Biochemist: A lysine sits on a helix of our target, a putative Mu-like phage protein from bacteria, with a leucine beside it and two serines a turn away. The binder is an antibody Fv, with its heavy chain (HC) and light chain (LC) each numbered sequentially.

The target is: MQNKIIEEKDNKYTVIKLSDDKEIKIRHPKGRDLRFAMSGAKTDEAALTFRLASNLTCLSEAELDELEAKDCANILKEVSSFLA

The starting binder is: VH: QVQLVQSGAEVKKPGASVKVSCKAFGYTFRASMIHWVRQAPGQGLEWVGWIIIAINLANYAQKFQGRVTMTRDTSISTAYMELSRLRSDDTAVYYCARNLLKDDYLDIWGQGTMVTVSS VL: DIQMTQSPSSVSASVGDRVTIACRASESISSDLNWYQQRPGKAPQLLIYAASNLQSGVPSRFSGSGSGTDFTLTINSLQPEDFATYYCQQLHSVNYTFGGGTKLEIK

Here is the predicted structure of the unmutated complex.
Amino acid sequence: MQNKIIEEKDNKYTVIKLSDDKEIKIRHPKGRDLRFAMSGAKTDEAALTFRLASNLTCLSEAELDELEAKDCANILKEVSSFLA
Amino acid sequence: QVQLVQSGAEVKKPGASVKVSCKAFGYTFRASMIHWVRQAPGQGLEWVGWIIIAINLANYAQKFQGRVTMTRDTSISTAYMELSRLRSDDTAVYYCARNLLKDDYLDIWGQGTMVTVSS
Amino acid sequence: DIQMTQSPSSVSASVGDRVTIACRASESISSDLNWYQQRPGKAPQLLIYAASNLQSGVPSRFSGSGSGTDFTLTINSLQPEDFATYYCQQLHSVNYTFGGGTKLEIK
């Protein structure tokens, strides 16, 4: 299923509907987002992606950890498409 | 030609491990997930797990937790499934299947790999 | 896990018949349901996604309907090549689940 893409000011966002029908915006990353995520001192791609997802959604890692598993997985799928 | 080509049949003893490969052709491997699905002789399809290729993140069905590992090597466009501590009821055909990140379905399937576990 | 129950487990029908296969989810899965066809000795192939959308190349005699917990696959004017086993599969959960399958035998 394709998620909606919107533009606000100078940023693009992918909008995802969560299982509770709330919407969350995932900002399309710039290079500085990747550099920040990499500065977490980990070479684990999944951990890097979690850090990136946290930044792009404005959800803390603790908030991501508390999402339903399918919601978190859907966010990570969208974030991974930027890294493909 | 979009296709997934799997490694050949395996015969194993109980307690051993098996590692099945799934090589992707004709599409951007990193823009996908790979699912593993097995089918015991005469039985239905059973989902084993998925891996998101770009980020090396896997999720497994609970019955396989602790016994299955899904990995990939993006340099050769190949996904792997390793199943350890094999027992006779792991005898099945193991399929890999493509799930493009933009899609919500398994549109391309490998030919299957027969794994036989017998004493 | 979300349990998927298919019925019937098998059906015999003649060429030209209309066949309906049911799939029921243990909880609402919205329209997050796919249908697969598996011919004897072959890998499964996608037929229908999101409950009702035909995959490219699938004949128009196939259709899917339903939402929530109850779904159907219908084959109008059954053809000899439709001899196969049909599986529904939910993707609403992070852990996918297949139905037990419906074997279609052509008389």

Structural biologist: Every structure and binding outcome here is computed, not measured. Binder residues carry an HC or LC label, and the rest are the target's.

Biochemist: What does HC isoleucine 55 to valine do, in CDR-H2?

Structural biologist: It scores below the start. Valine keeps the branched shape with one carbon less, but neither design has a reliable position on the target, so contacts can't explain the drop.

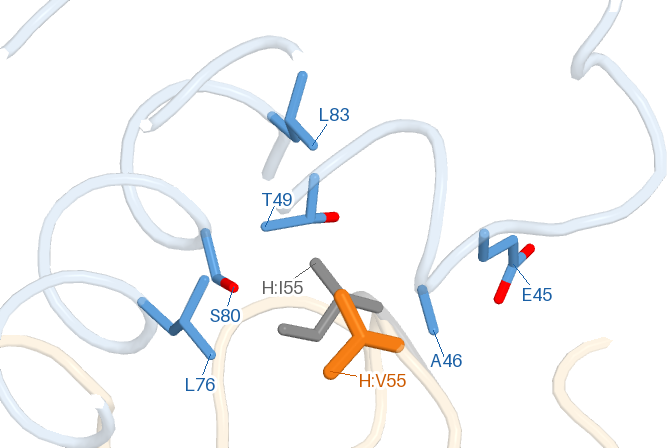
HC isoleucine 55 to valine, with the old side chain gray, the new one orange, and target residues including Thr49 and Ser80 blue. Only one of the repeated predictions is pictured each time, with dashes for its possible hydrogen bonds; the text goes by what most predictions agree on, which may be fewer bonds.

Biochemist: And that same swap together with HC asparagine 99 to phenylalanine?

Structural biologist: The pair is less likely to bind, by the model, so the start remains the running best. It adds an aromatic ring to CDR-H3, but the binding geometry is still uncertain and offers no explanation.

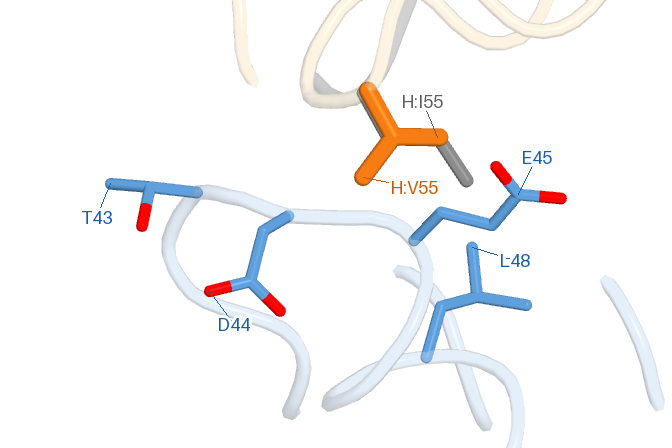
HC isoleucine 55 to valine near target Asp44, Glu45 and Leu48, with the old binder laid onto the new pose.

Biochemist: How about HC isoleucine 52 to methionine?

Structural biologist: Predicted affinity is higher, and this becomes the running best. The model now settles on a placement, with HC Met52 in CDR-H2 lying against Leu76 and Lys77, the leucine and lysine you mention. A longer, unbranched, flexible side chain may fit their hydrocarbon surfaces more easily.

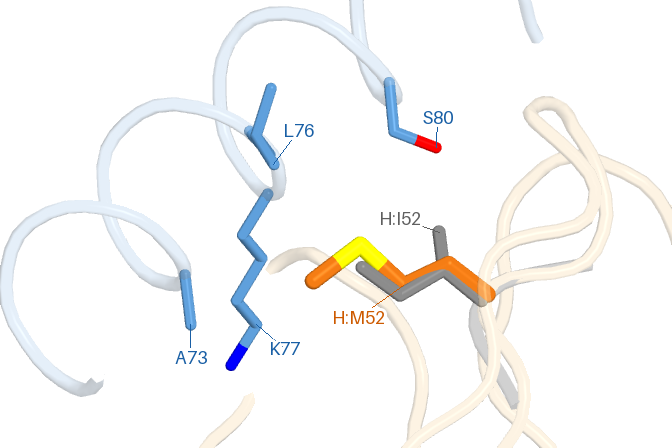
HC isoleucine 52 to methionine, with target Ala73, Leu76, Lys77 and Ser80.

Biochemist: On that background, what about HC leucine 101 to phenylalanine?

Structural biologist: It scores about level, so leucine stays. Either side chain at this CDR-H3 position rests on Lys77, Ser80 and Ser81. Elsewhere, HC Ile55 trades Ser80 for Glu45, and HC Arg30 loses its contacts with Leu83 and Ala84. The ring seems tolerated, without net benefit.

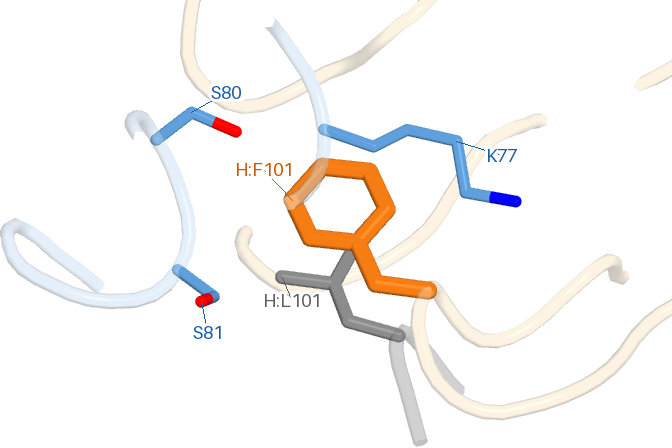
HC leucine 101 to phenylalanine, with target Lys77, Ser80 and Ser81.

Biochemist: What happens with HC methionine 52 to glutamine?

Structural biologist: That design scores far below the running best. Methionine covers Leu76 and Lys77, whereas with glutamine the model can't place the antibody reliably. The two are similar in length, which suggests that this spot needs a nonpolar side chain as well as reach.

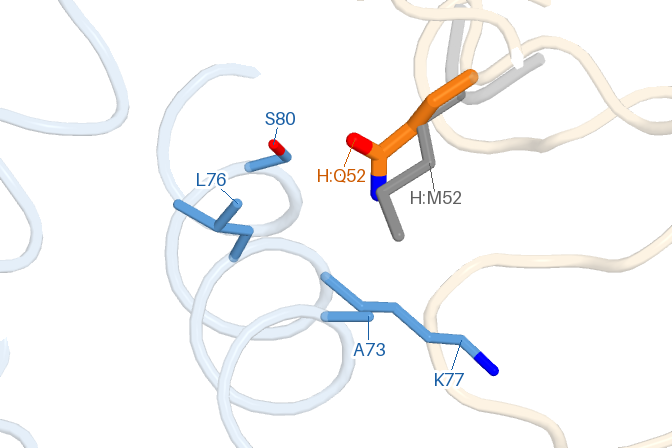
HC methionine 52 to glutamine, with target Ala73, Leu76, Lys77 and Ser80.

Biochemist: And HC methionine 33 to phenylalanine, in CDR-H1?

Structural biologist: It is computed to be strongly unfavorable. HC Met33 leans on Lys77, and no dependable arrangement survives the swap. Both residues are hydrophobic, so I suspect shape: a rigid ring may crowd a space that methionine can bend into.

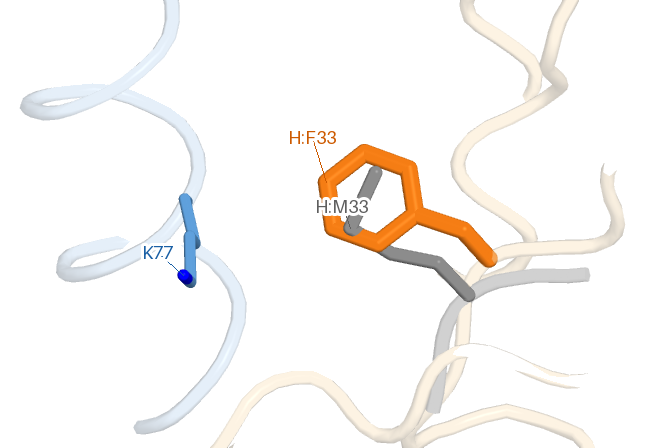
HC methionine 33 to phenylalanine, beside target Lys77.

Biochemist: In the same loop, how does HC arginine 30 to isoleucine fare?

Structural biologist: Predicted affinity is lower. Arginine hydrogen-bonds to the backbone of Leu83 and touches Ala84, at the target's C terminus. Isoleucine still touches Ala84, but its side chain can't donate a hydrogen bond, which probably accounts for the cost.

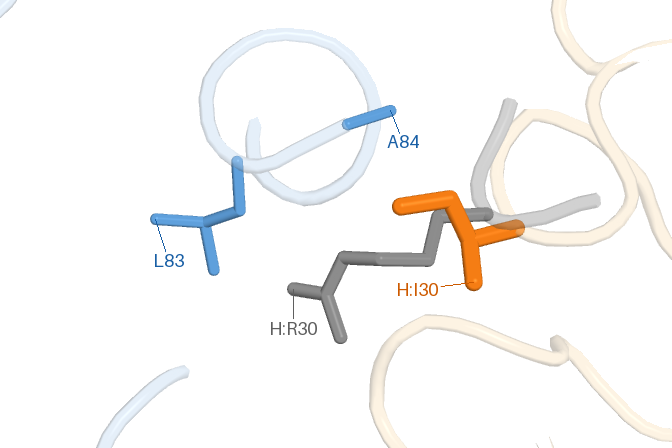
HC arginine 30 to isoleucine, with target Leu83 and Ala84.

Biochemist: What about HC leucine 57 to asparagine with HC aspartate 104 to isoleucine?

Structural biologist: By the model, that design is far less likely to bind, and its placement becomes uncertain. Beforehand, HC Leu57 in CDR-H2 meets Leu76, while HC Asp104 in CDR-H3 forms a salt bridge with Lys77 and a hydrogen bond to the Met1 backbone. Losing either the nonpolar contact or the charge could hurt, and this design can't separate them.

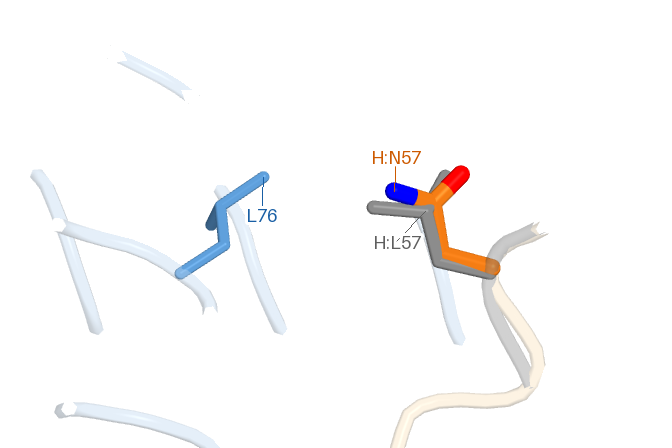
HC leucine 57 to asparagine near target Leu76, with the variant laid onto the earlier design's pose.

Biochemist: And HC asparagine 99 to glutamate?

Structural biologist: It scores above the running best and is carried forward alongside HC Met52. Asparagine only grazes Lys77, while glutamate forms a salt bridge with it. The extra methylene and negative charge plausibly let it join HC Asp104 in pairing with the lysine's positive tip.

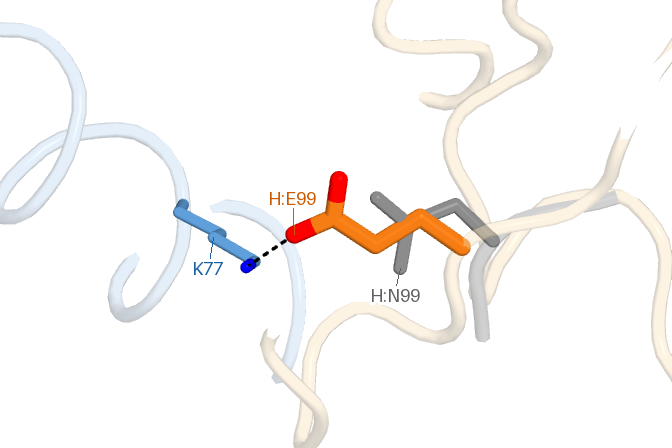
HC asparagine 99 to glutamate, beside target Lys77.

Biochemist: Staying in CDR-H3, what does HC aspartate 103 to asparagine do?

Structural biologist: Predicted affinity is essentially unchanged, and aspartate stays. Both residues hydrogen-bond to Lys77 through their own backbone, which may be why removing the side chain's charge while keeping its shape matters so little.

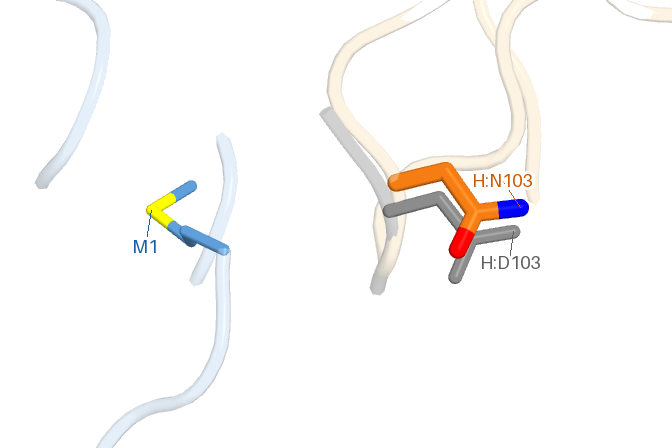
HC aspartate 103 to asparagine, with target Met1.

Biochemist: How about HC leucine 101 to glutamine?

Structural biologist: The swap is computed to be unfavorable. Glutamine still lies against Lys77, adds a backbone hydrogen bond to it, and hydrogen-bonds to Ser80. However, leucine's packing against both serines goes, as does the bond from HC Arg30 to Leu83. Since phenylalanine is tolerated here, nonpolar coverage seems worth more than new hydrogen bonds, which must compete with water.

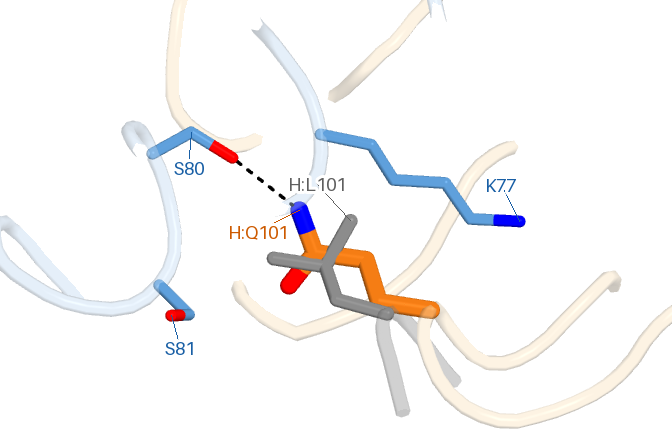
HC leucine 101 to glutamine, with target Lys77, Ser80 and Ser81.

Biochemist: What comes of HC methionine 52 to leucine?

Structural biologist: It scores below the running best. Methionine there presses against Lys77 and Ser80, while leucine only skims those two and Leu76. HC Ile55 picks up Glu45, but HC Arg30 loses its bond to Leu83. Taken with isoleucine and glutamine, this suggests a preference for a side chain that is both nonpolar and unbranched.

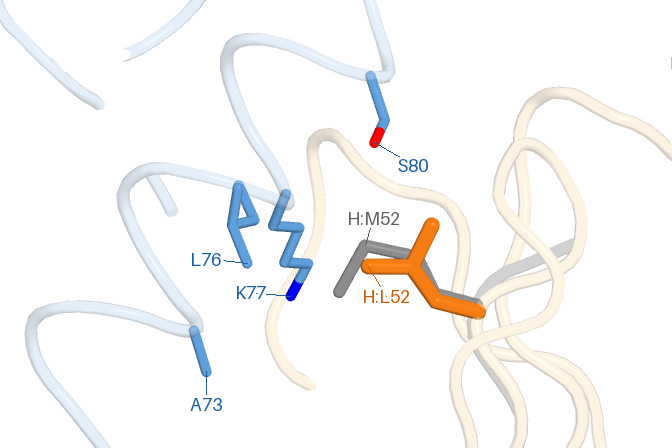
HC methionine 52 to leucine, with target Ala73, Leu76, Lys77 and Ser80.

Biochemist: And HC aspartate 103 to glutamine with LC valine 94 to threonine?

Structural biologist: Together they lower predicted affinity. HC Gln103 loses the backbone bond to Lys77 and makes no lasting contact, while LC Thr94 in CDR-L3 sits against Ala69 and Lys70 just as valine does. HC Lys102 gains a salt bridge with Glu78 and LC Tyr96 a hydrogen bond to Lys77, but HC Asp104 loses its bond to Met1. CDR-H3 may be shifting, though neither swap can be blamed alone.

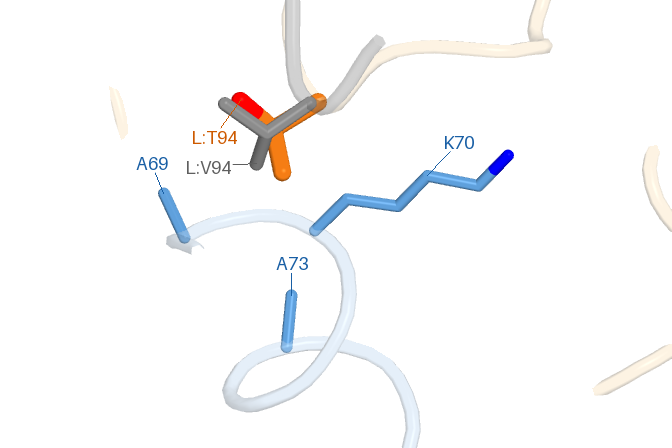
LC valine 94 to threonine, with target Ala69, Lys70 and Ala73.

Biochemist: What if LC valine 94 to threonine comes with HC isoleucine 55 to leucine?

Structural biologist: Predicted affinity is far lower. In the running best, HC Ile55 nestles against Thr49 and Ser80, and LC Val94 against Ala69 and Lys70, but the variant has no trustworthy placement. Altered branching at the first site, a hydroxyl at the second, or both could be responsible.

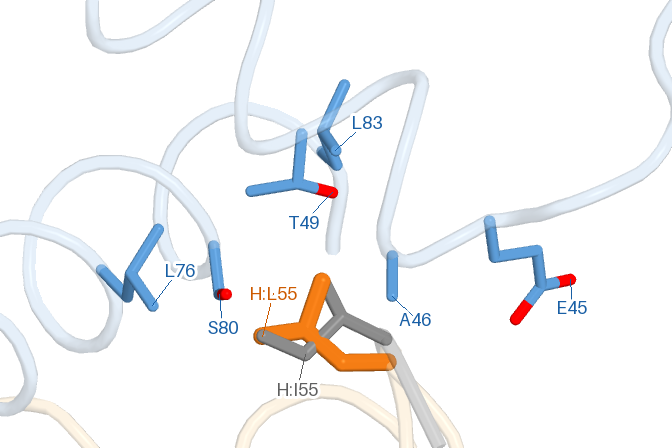
HC isoleucine 55 to leucine, with target residues including Glu45, Thr49 and Ser80.

Biochemist: How about HC leucine 57 to phenylalanine with LC leucine 91 to tyrosine?

Structural biologist: That design is more likely to bind, by the model, and both swaps are kept. HC Leu57 only brushes Leu76 at this stage, whereas phenylalanine sits against it, and HC Met52 gains contact with Ala73. In CDR-L3, LC Tyr91 keeps the hydrogen bond that leucine's backbone makes to Lys70. Fuller packing around Leu76 is a plausible reason, but neither swap is isolated.

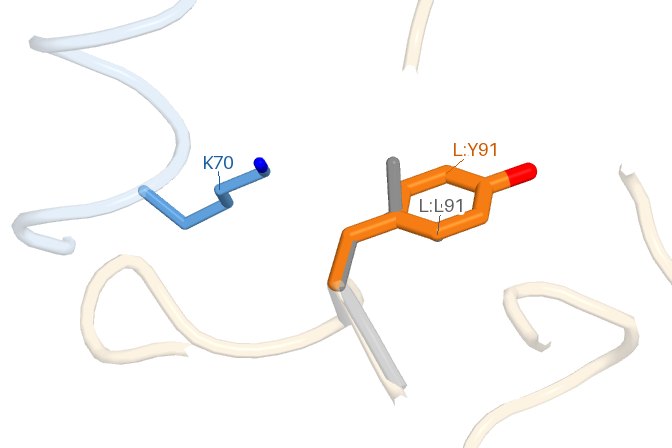
LC leucine 91 to tyrosine, beside target Lys70.

Biochemist: Which design ranks highest overall?

Structural biologist: That one, carrying HC Met52, HC Phe57, HC Glu99 and LC Tyr91. It scores far above the start, with moderate confidence in its predicted interface.

Its sequence is: VH: QVQLVQSGAEVKKPGASVKVSCKAFGYTFRASMIHWVRQAPGQGLEWVGWIMIAINFANYAQKFQGRVTMTRDTSISTAYMELSRLRSDDTAVYYCARELLKDDYLDIWGQGTMVTVSS VL: DIQMTQSPSSVSASVGDRVTIACRASESISSDLNWYQQRPGKAPQLLIYAASNLQSGVPSRFSGSGSGTDFTLTINSLQPEDFATYYCQQYHSVNYTFGGGTKLEIK

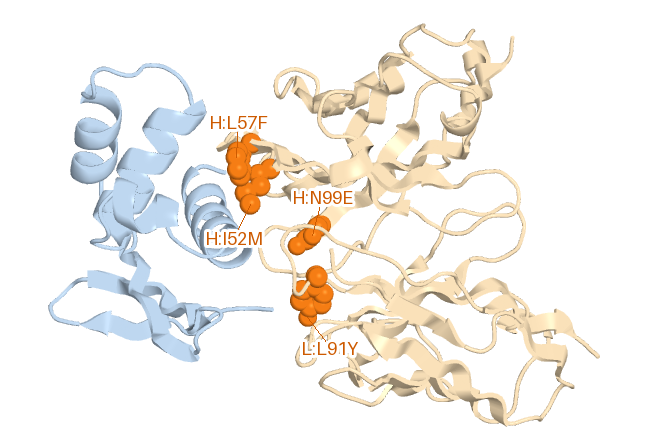
The whole final complex, with the target pale blue, the binder pale orange, and side chains that differ from the start as orange spheres.

Biochemist: So what does this target want from a binder?

Structural biologist: The predictions favor surrounding Lys77 with two kinds of chemistry. Acidic HC Glu99 and HC Asp104 meet its charge, while nonpolar HC Met33, HC Met52 and HC Leu101 pack around it. Flexible methionine is preferred at HC 33 and 52, and either leucine or phenylalanine serves at HC 101. HC 103 contributes through its backbone and accepts aspartate or asparagine.

Around that center, they favor a hydrogen-bond donor, HC Arg30, for the Leu83 backbone. The top design also has hydrophobic HC Ile55 against Thr49 and Ser80, HC Trp50 against Ala73 and LC Val94 against Ala69 and Lys70, plus a salt bridge from framework HC Arg72 to Glu45. HC Phe57 on Leu76 and LC Tyr91 are supported only as a pair.

They argue against glutamine at HC 52 or 101, isoleucine or leucine at HC 52, phenylalanine at HC 33, isoleucine at HC 30 and valine at HC 55. Polar replacements at HC 57 or LC 94, leucine at HC 55, glutamine at HC 103 and loss of the acid at HC 104 also look risky, though that evidence comes only from combined swaps.